A nanobody against the protein component of ribonuclease P

The surface this nanobody covered was made of one side of a helix, the loop following it and the edge of a neighbouring strand, with greasy and charged side chains lying close together. It belonged to the protein component of ribonuclease P from Actinomycetota, part of the enzyme that trims transfer RNA precursors. None of the structures or outcomes here came from an experiment; all are computed predictions.

The target sequence was: MVFSHGKRCRVGGITVLWAPGHPDEVRVGLVASRRVGKAVVRNRVKRRLRAALMEIDPASGRDYVIVAGRQVAEAPFLTVVGWLRATLGQR

The starting nanobody was: EVQLVESGGGLVQTGDSLRLSCAASGSISSFLVEAWFRQAPGKQRELVARVDEDGEVGYADFAKVRFTISRDTAKQTVYLQMSSLRPEDTAVYYCAVLARFRIYWGQGTQVTVSS

Here is the predicted structure of the unmutated complex.
Amino acid sequence: MVFSHGKRCRVGGITVLWAPGHPDEVRVGLVASRRVGKAVVRNRVKRRLRAALMEIDPASGRDYVIVAGRQVAEAPFLTVVGWLRATLGQR
Amino acid sequence: EVQLVESGGGLVQTGDSLRLSCAASGSISSFLVEAWFRQAPGKQRELVARVDEDGEVGYADFAKVRFTISRDTAKQTVYLQMSSLRPEDTAVYYCAVLARFRIYWGQGTQVTVSS
């Protein structure tokens, strides 16, 4: 499981956890806790992350969990892309 | 469970247009972001265009003027209309879909643009 056997990295408003997954696959879980805000805010955060994620070609063969902080709701889109690029690029 | 099949590639001349299609099997209602990527020989795969769950589109700088991404939810198909093709557009073009828990990739369709 990613939380119990994975690695983690935090940049800005994003924490990414990852572990080995199936070859040729990228599986992604998005988490926005209730501390981020109400449902409307959490849904906005997830939509922004999904759009930003598809700006990047993350390494295949990994399971990712992306945990969003409140900052993701308000930060400029390119800033969110930058946070994802920095975290997903870790080895 | 989900398969993506690209079509519409081929050999064309500089200045030609092509329309790529990506047909999905499975439930399209679970697709959140749909995109086209391309990979030229010896280069890293790069985004061409995406359409997100709100219907907003994003394009790479090289694609903004010449390419159009569109979605037909009734046909479960994503298109890439390419115009004014140039030799540097030669690449394998891949369809990609971010679903709730996973990114799916097609096998790719070759586009070759001769001078």

Numbering runs sequentially along each chain and follows no antibody scheme. At the start, the binder's CDR1 and CDR2 loops faced the helix, its CDR3 reached the strand, and its framework touched the target's Glu55 and Asp57. Each step made substitutions in the baseline, the best binder design up to then.

We begin with glutamate 53 to aspartate and phenylalanine 101 to serine. Set against the baseline, this variant was predicted to be a far weaker binder. Glu53 had lain against the target's Arg47 and Arg50, forming a salt bridge with the latter, while Phe101 had made a backbone hydrogen bond to the target's Val28. The shorter aspartate may have fallen out of reach, but no reliable pose emerged to show it. The starting design stayed.

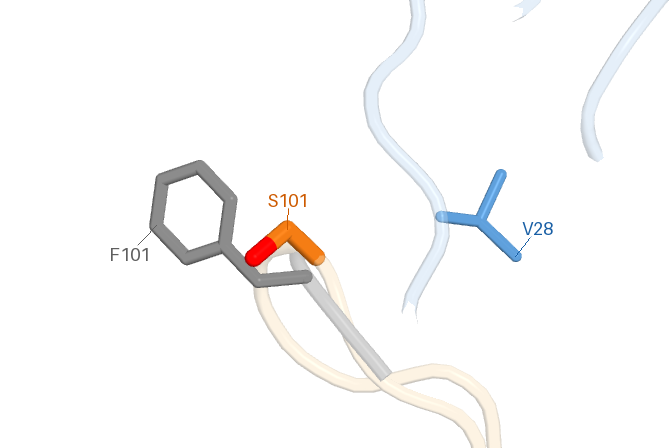
Phenylalanine 101 to serine beside the target's Val28, with the old side chain gray, the new one orange and target residues blue. In every panel, a dashed line is a polar contact in that particular model; some don't hold up in repeat predictions, and the text doesn't count them.

Next came valine 33 to isoleucine and isoleucine 103 to tyrosine. According to the structural model, the pair sharply decreased binding. Val33 had rested on the target's Arg50 and Met54. Ile103 had touched the target's Val26 and Val28 and bonded to the backbone of Val26. Both replacements were larger, so crowding was plausible, although the complex was too uncertain to inspect. Neither was kept.

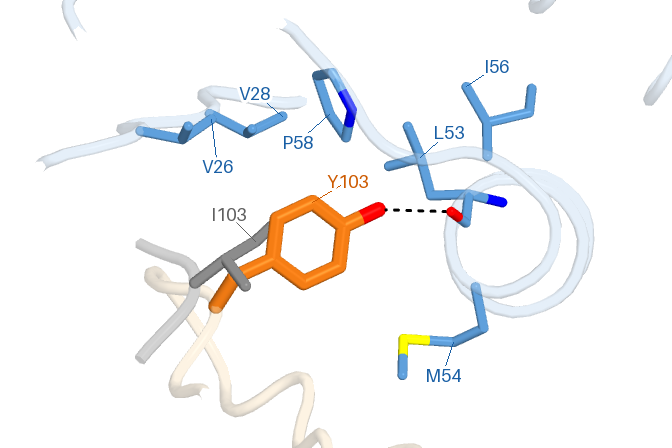
Isoleucine 103 to tyrosine among the target's Val26, Val28, Leu53 and Met54.

Within the binder, changing aspartate 52 to serine and phenylalanine 101 to asparagine increased predicted affinity. Position 52 still only grazed the target's Ala51, and Asn101 kept the backbone bond to the target's Val28. The differences lay elsewhere: the binder's Arg50 gained the target's Ala51, and its Ile103 gained the target's Leu53 and Met54, while its Asp54 lost a salt bridge to the target's Arg47. Closer packing on the helix apparently outweighed that loss. This became the baseline.

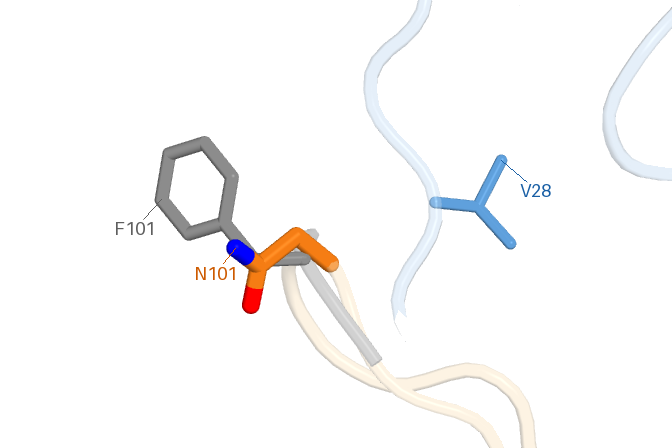
Phenylalanine 101 to asparagine beside the target's Val28.

With isoleucine 28 to serine, valine 33 to alanine and serine 52 to methionine included, the binder was expected to outbind the baseline. Position 28 had no lasting contact either way. Ala33 let go of the target's Arg50 but kept its Met54, and Met52 spread across the target's Arg50, Ala51 and Met54. The binder's Arg50 also reached that methionine, though Leu98 lost it and Glu53 lost its hold on the target's arginines. A long, flexible, nonpolar side chain plausibly suited this patch, with alanine making room. All three were carried forward.

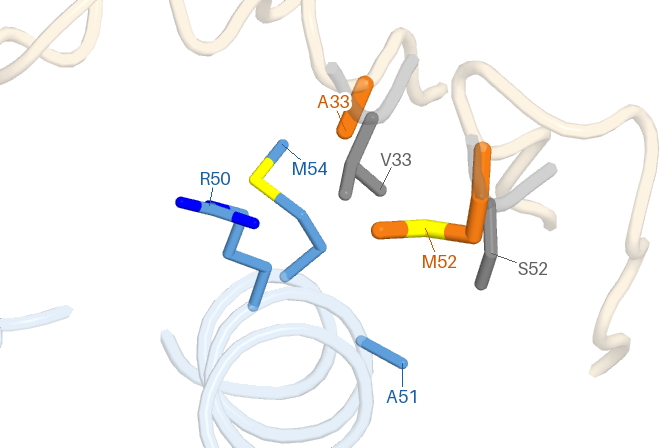
Valine 33 to alanine and serine 52 to methionine against the target's Arg50, Ala51 and Met54.

For leucine 32 to isoleucine, alanine 35 to glutamate and asparagine 101 to tyrosine, the computed verdict was strongly unfavorable. Leu32 had leaned on the target's Arg50, Ala35 had brushed its Met54, and Asn101 had bonded to its Val28. The variant could not be placed with confidence. Burying a charge beside methionine could have been costly, but the three effects were inseparable, and the baseline held.

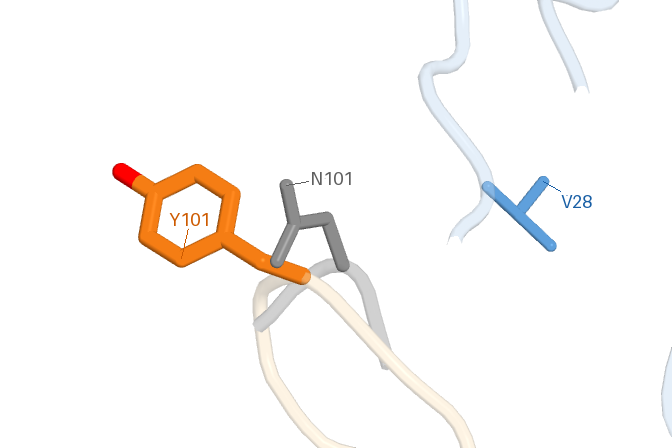
Asparagine 101 to tyrosine near the target's Val28, laid onto the earlier design's pose.

Glutamate 53 to asparagine, together with glutamate 56 to aspartate, strengthened modelled binding. Position 53 had no persistent contact before or after, and position 56 still just skimmed the target's Ala51. The binder's Leu98 did regain the target's Met54, but the contacts at the substituted sites did not explain the gain. Both substitutions entered the baseline.

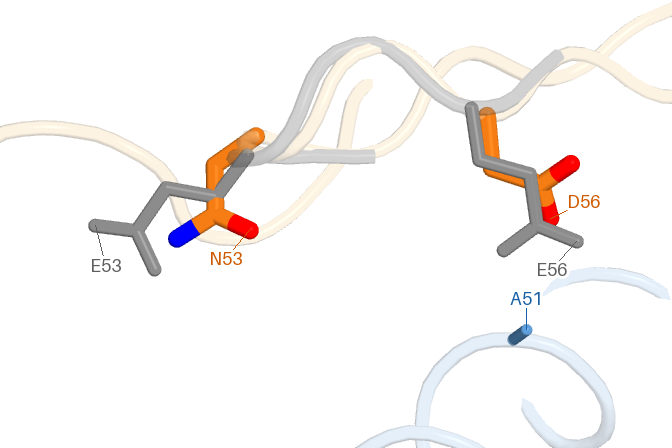
Glutamate 56 to aspartate and glutamate 53 to asparagine, with the target's Ala51.

The variant with aspartate 54 to glutamate and leucine 98 to tryptophan was a much weaker predicted binder than the baseline. Position 54 remained at the fringe of the target's Arg47. Trp98 kept leucine's contacts with the target's Arg50, Leu53 and Met54 and added its Val28 and Leu30, while the binder's Ile103 lost the target's Leu53. Perhaps the large ring displaced its neighbour. Touching more of the target did not make a better design, and the pair was dropped.

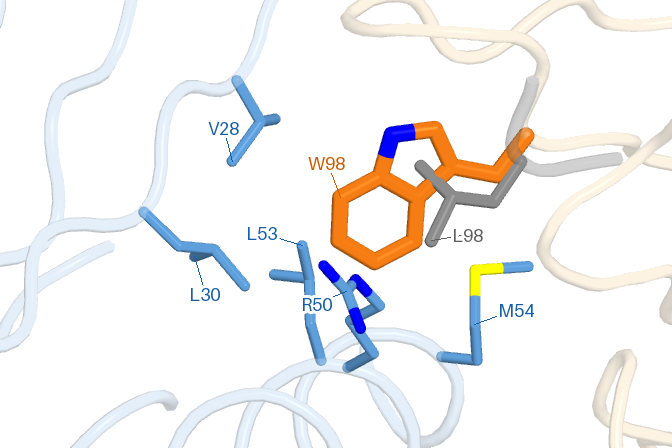
Leucine 98 to tryptophan among the target's Val28, Leu30, Arg50, Leu53 and Met54.

In the model, leucine 32 to glutamine and arginine 50 to glycine greatly decreased binding. The binder's Arg50 had stretched over the target's Ala51, Met54, Glu55 and Phe77, making a salt bridge with Glu55. Glycine could supply neither the packing nor the charge, and glutamine put a polar group where leucine had met the target's own Arg50. Those were likely costs, though no dependable pose was found. The baseline stood.

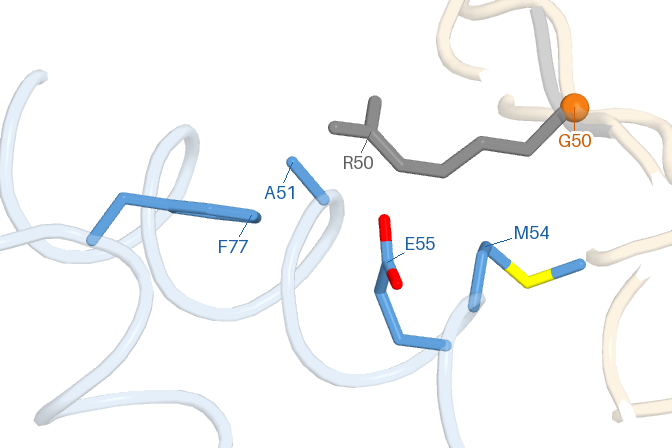
Arginine 50 to glycine near the target's Ala51, Met54, Glu55 and Phe77, laid onto the earlier design's pose.

Changing alanine 33 to methionine, arginine 50 to tyrosine and isoleucine 103 to leucine lowered computed affinity steeply. Tyrosine offered bulk but no charge for the target's Glu55, and methionine may have overfilled alanine's place against the target's Met54. Without a trustworthy pose, the fate of position 103's contacts with the target's Val26 and Leu53 was unknown. The set was discarded.

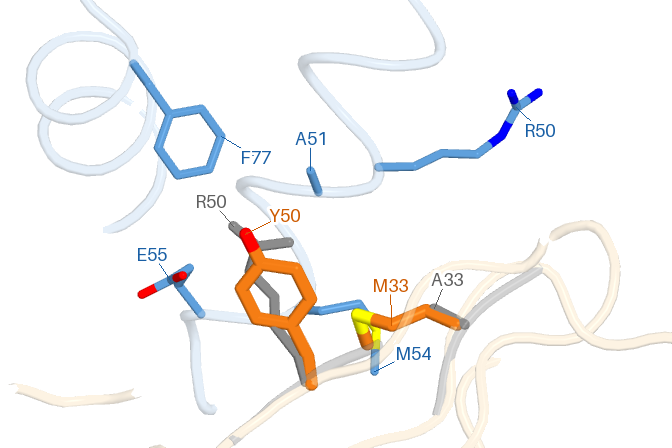
Arginine 50 to tyrosine and alanine 33 to methionine near the target's Met54 and Glu55, laid onto the earlier design's pose.

Carrying alanine 33 to tryptophan and leucine 98 to methionine, the binder was expected to fall far below the baseline. Both original residues had touched the target's Met54, and Leu98 its Arg50 and Leu53 as well. No convincing complex formed. Tryptophan in a space that had held a methyl group was the obvious suspect, though methionine could not be cleared. Neither went forward.

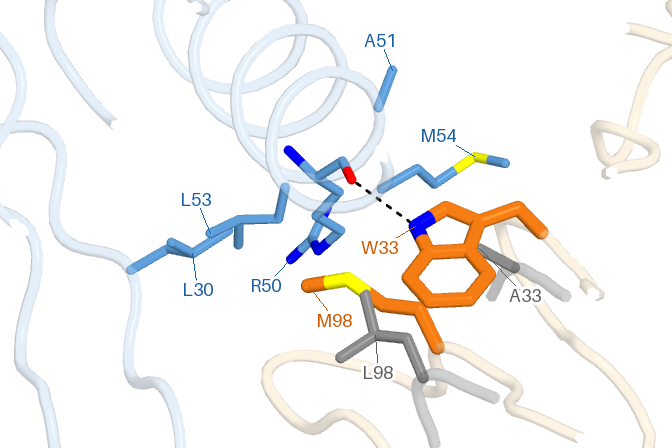
Leucine 98 to methionine and alanine 33 to tryptophan around the target's Arg50, Leu53 and Met54.

For alanine 33 to valine and valine 57 to threonine, the predicted verdict was heavily unfavorable. Ala33 had sat on the target's Met54, Val57 had made no regular contact, and the new pose was unresolved. Valine had been accommodated at 33 in the starting design, so Met52 may since have taken up the room, or Thr57 may have disturbed the binder itself. The baseline was retained.

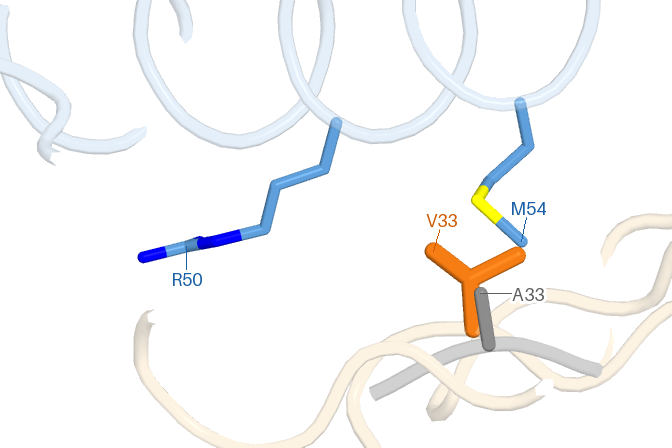
Alanine 33 to valine beside the target's Arg50 and Met54.

Leucine 32 to alanine, arginine 50 to glycine and alanine 96 to aspartate severely weakened modelled binding. The first two removed side chains that had met the target's Arg50 and Glu55, respectively, and the third put a charge at the edge of its Met54. Any of these could have mattered, with no firm pose to decide among them. All were set aside.

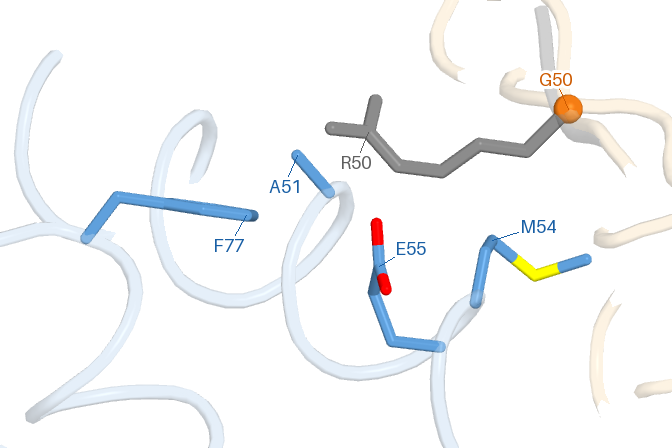
Arginine 50 to glycine by the target's Ala51, Met54, Glu55 and Phe77, laid onto the earlier design's pose.

Against the baseline, the variant with leucine 32 to serine, alanine 96 to aspartate and arginine 102 to histidine was predicted to bind far more weakly. Ser32 hardly reached the target's Arg50, and Asp96, like alanine, only brushed its Met54. His102 eased the closeness of like charges with the target's Arg27 but gave up the salt bridge to its Glu25. The binder's Met52 and Leu98 both lost the target's Met54. New strand contacts from the binder's Ile103 and Trp105 apparently did not compensate, and the baseline remained.

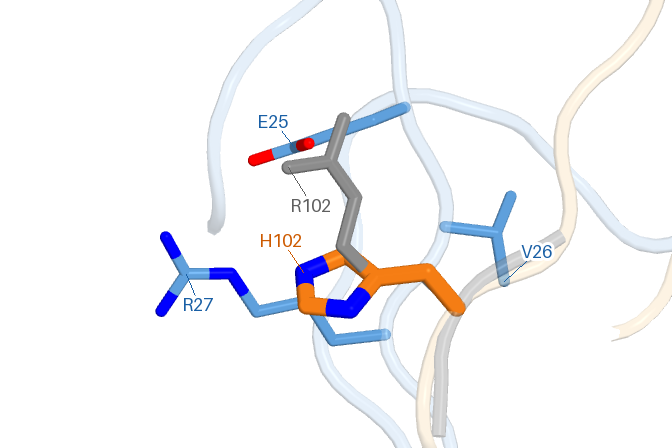
Arginine 102 to histidine beside the target's Glu25, Val26 and Arg27.

According to the model, aspartate 56 to lysine and arginine 102 to proline decreased binding drastically. Asp56 had scarcely met the target's Ala51, whereas Arg102 had paired with its Glu25. Proline removed that charge and might have distorted the backbone between the binder's hydrogen-bonding residues 101 and 103. The pose was too doubtful to check, and the pair was rejected.

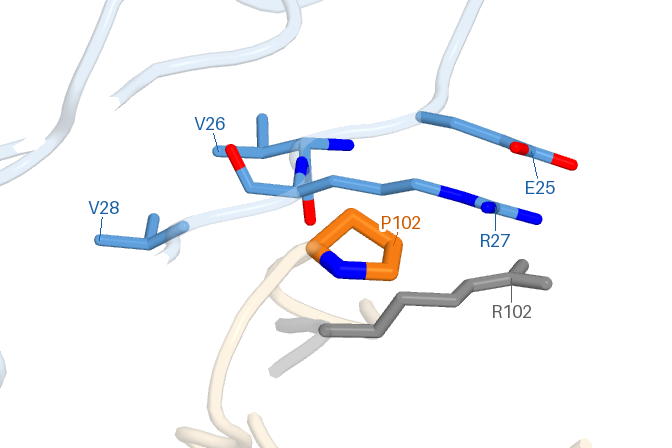
Arginine 102 to proline along the target's Glu25 through Val28, laid onto the earlier design's pose.

Changing phenylalanine 31 to isoleucine and isoleucine 103 to leucine raised predicted affinity. Position 31 had no stable contact in either form. Leu103 kept the packing and backbone bond with the target's Val26, and exchanged its Leu53 for Met54 and Pro58. Leucine branches farther from the backbone, which may have fitted better between strand and helix. Its earlier poor showing thus probably came from the accompanying substitutions. Both changes joined the baseline.

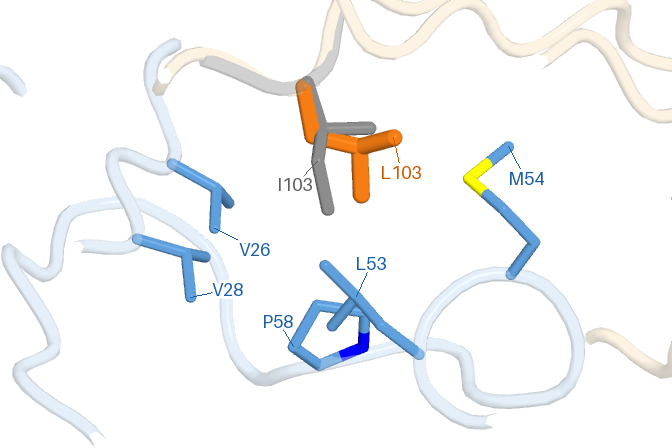
Isoleucine 103 to leucine among the target's Val26, Val28, Leu53, Met54 and Pro58.

With alanine 33 to methionine and leucine 98 to tryptophan, the binder was expected to trail the baseline badly. Both enlarged residues that had touched the target's Met54, and no credible pose resulted. Crowding again seemed likely, and neither was adopted.

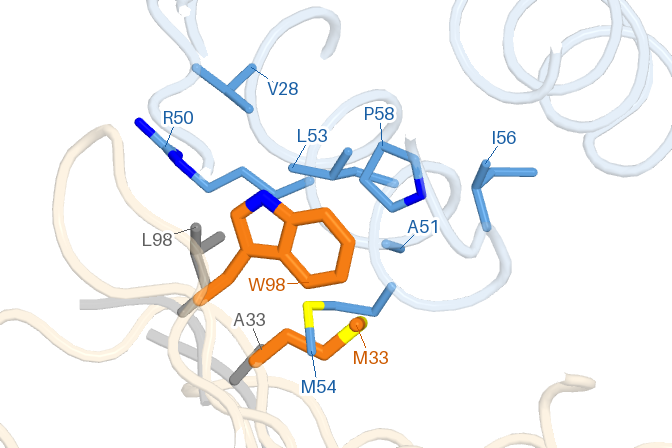
Leucine 98 to tryptophan and alanine 33 to methionine around the target's Arg50, Leu53 and Met54, laid onto the earlier design's pose.

Aspartate 54 to tyrosine with aspartate 56 to asparagine drew a strongly unfavorable computed verdict. The aspartates had made only glancing contact with the target's Arg47 and Ala51, which did little to explain why the pose became uncertain. Their negative charge may have suited the arginine-rich helix. The baseline was unchanged.

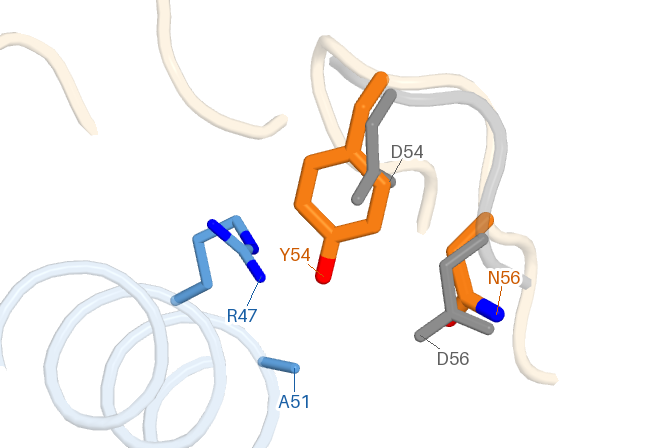
Aspartate 54 to tyrosine and aspartate 56 to asparagine near the target's Arg47 and Ala51.

Leucine 98 to isoleucine and arginine 102 to tyrosine greatly weakened predicted binding. Isoleucine altered the shape that had fitted the target's Arg50, Leu53 and Met54, and tyrosine could not form a salt bridge with its Glu25. Either might have explained the lack of a settled pose, and both were left behind.

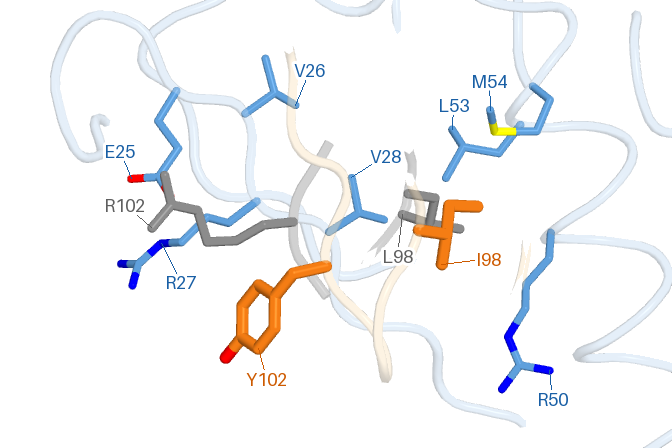
Leucine 98 to isoleucine and arginine 102 to tyrosine with the target's Glu25, Arg27, Arg50, Leu53 and Met54.

The variant with arginine 50 to serine and aspartate 56 to valine was, beside the baseline, a far weaker modelled binder. Serine lacked arginine's reach and its charge for the target's Glu55, while valine removed an acid near the target's Ala51. Losing the arginine was the likelier cause, though no reliable pose confirmed it. The baseline survived.

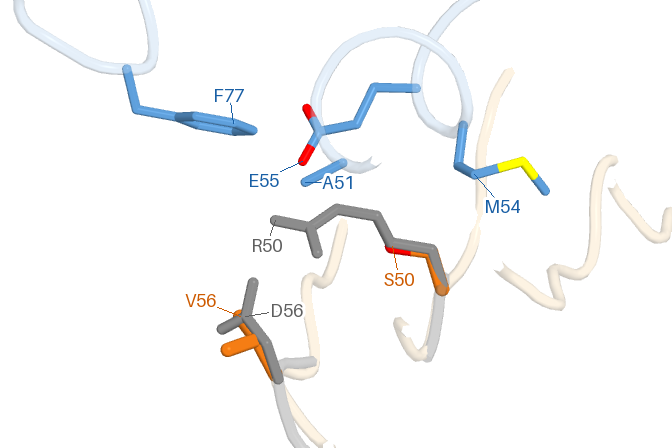
Arginine 50 to serine and aspartate 56 to valine near the target's Ala51, Met54, Glu55 and Phe77, laid onto the earlier design's pose.

The best design overall therefore carried Ser28, Ile31, Ala33, Met52, Asn53, Asp56, Asn101 and Leu103. It was predicted to bind far better than the start, with a confidently modelled interface.

Its sequence was: EVQLVESGGGLVQTGDSLRLSCAASGSSSSILAEAWFRQAPGKQRELVARVMNDGDVGYADFAKVRFTISRDTAKQTVYLQMSSLRPEDTAVYYCAVLARNRLYWGQGTQVTVSS

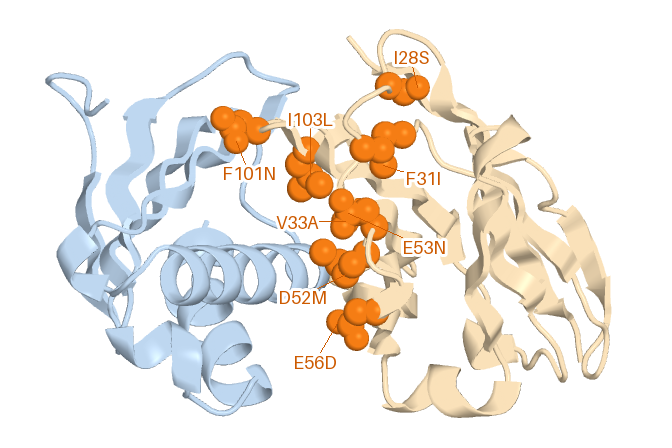
The final complex, with the target pale blue, the binder pale orange and side chains that differ from the start as orange spheres.

So what did this target want? The predictions favored close packing around its Met54, supplied by a small Ala33, a flexible Met52 and leucines at 98 and 103 of the binder, with Leu32 on the target's Arg50. Around that centre, they favored binder arginines at 50 and 102, paired with the target's Glu55 and Glu25, and backbone hydrogen bonds from binder positions 101 and 103 to the strand. The binder's framework residues Phe37, Arg45, Leu47 and Trp105 completed the interface, with Arg45 bridging to the target's Asp57, but were never varied.

Because substitutions always came in groups, the warnings apply to patterns more than to single residues. The predictions disfavored designs that enlarged Ala33, replaced Leu32 or Leu98, put an acid at binder position 35 or 96 beside the target's Met54, or gave up the binder's Arg50 or Arg102. They favored a snug nonpolar fit on the helix, flanked by positive charges that reached the target's acids.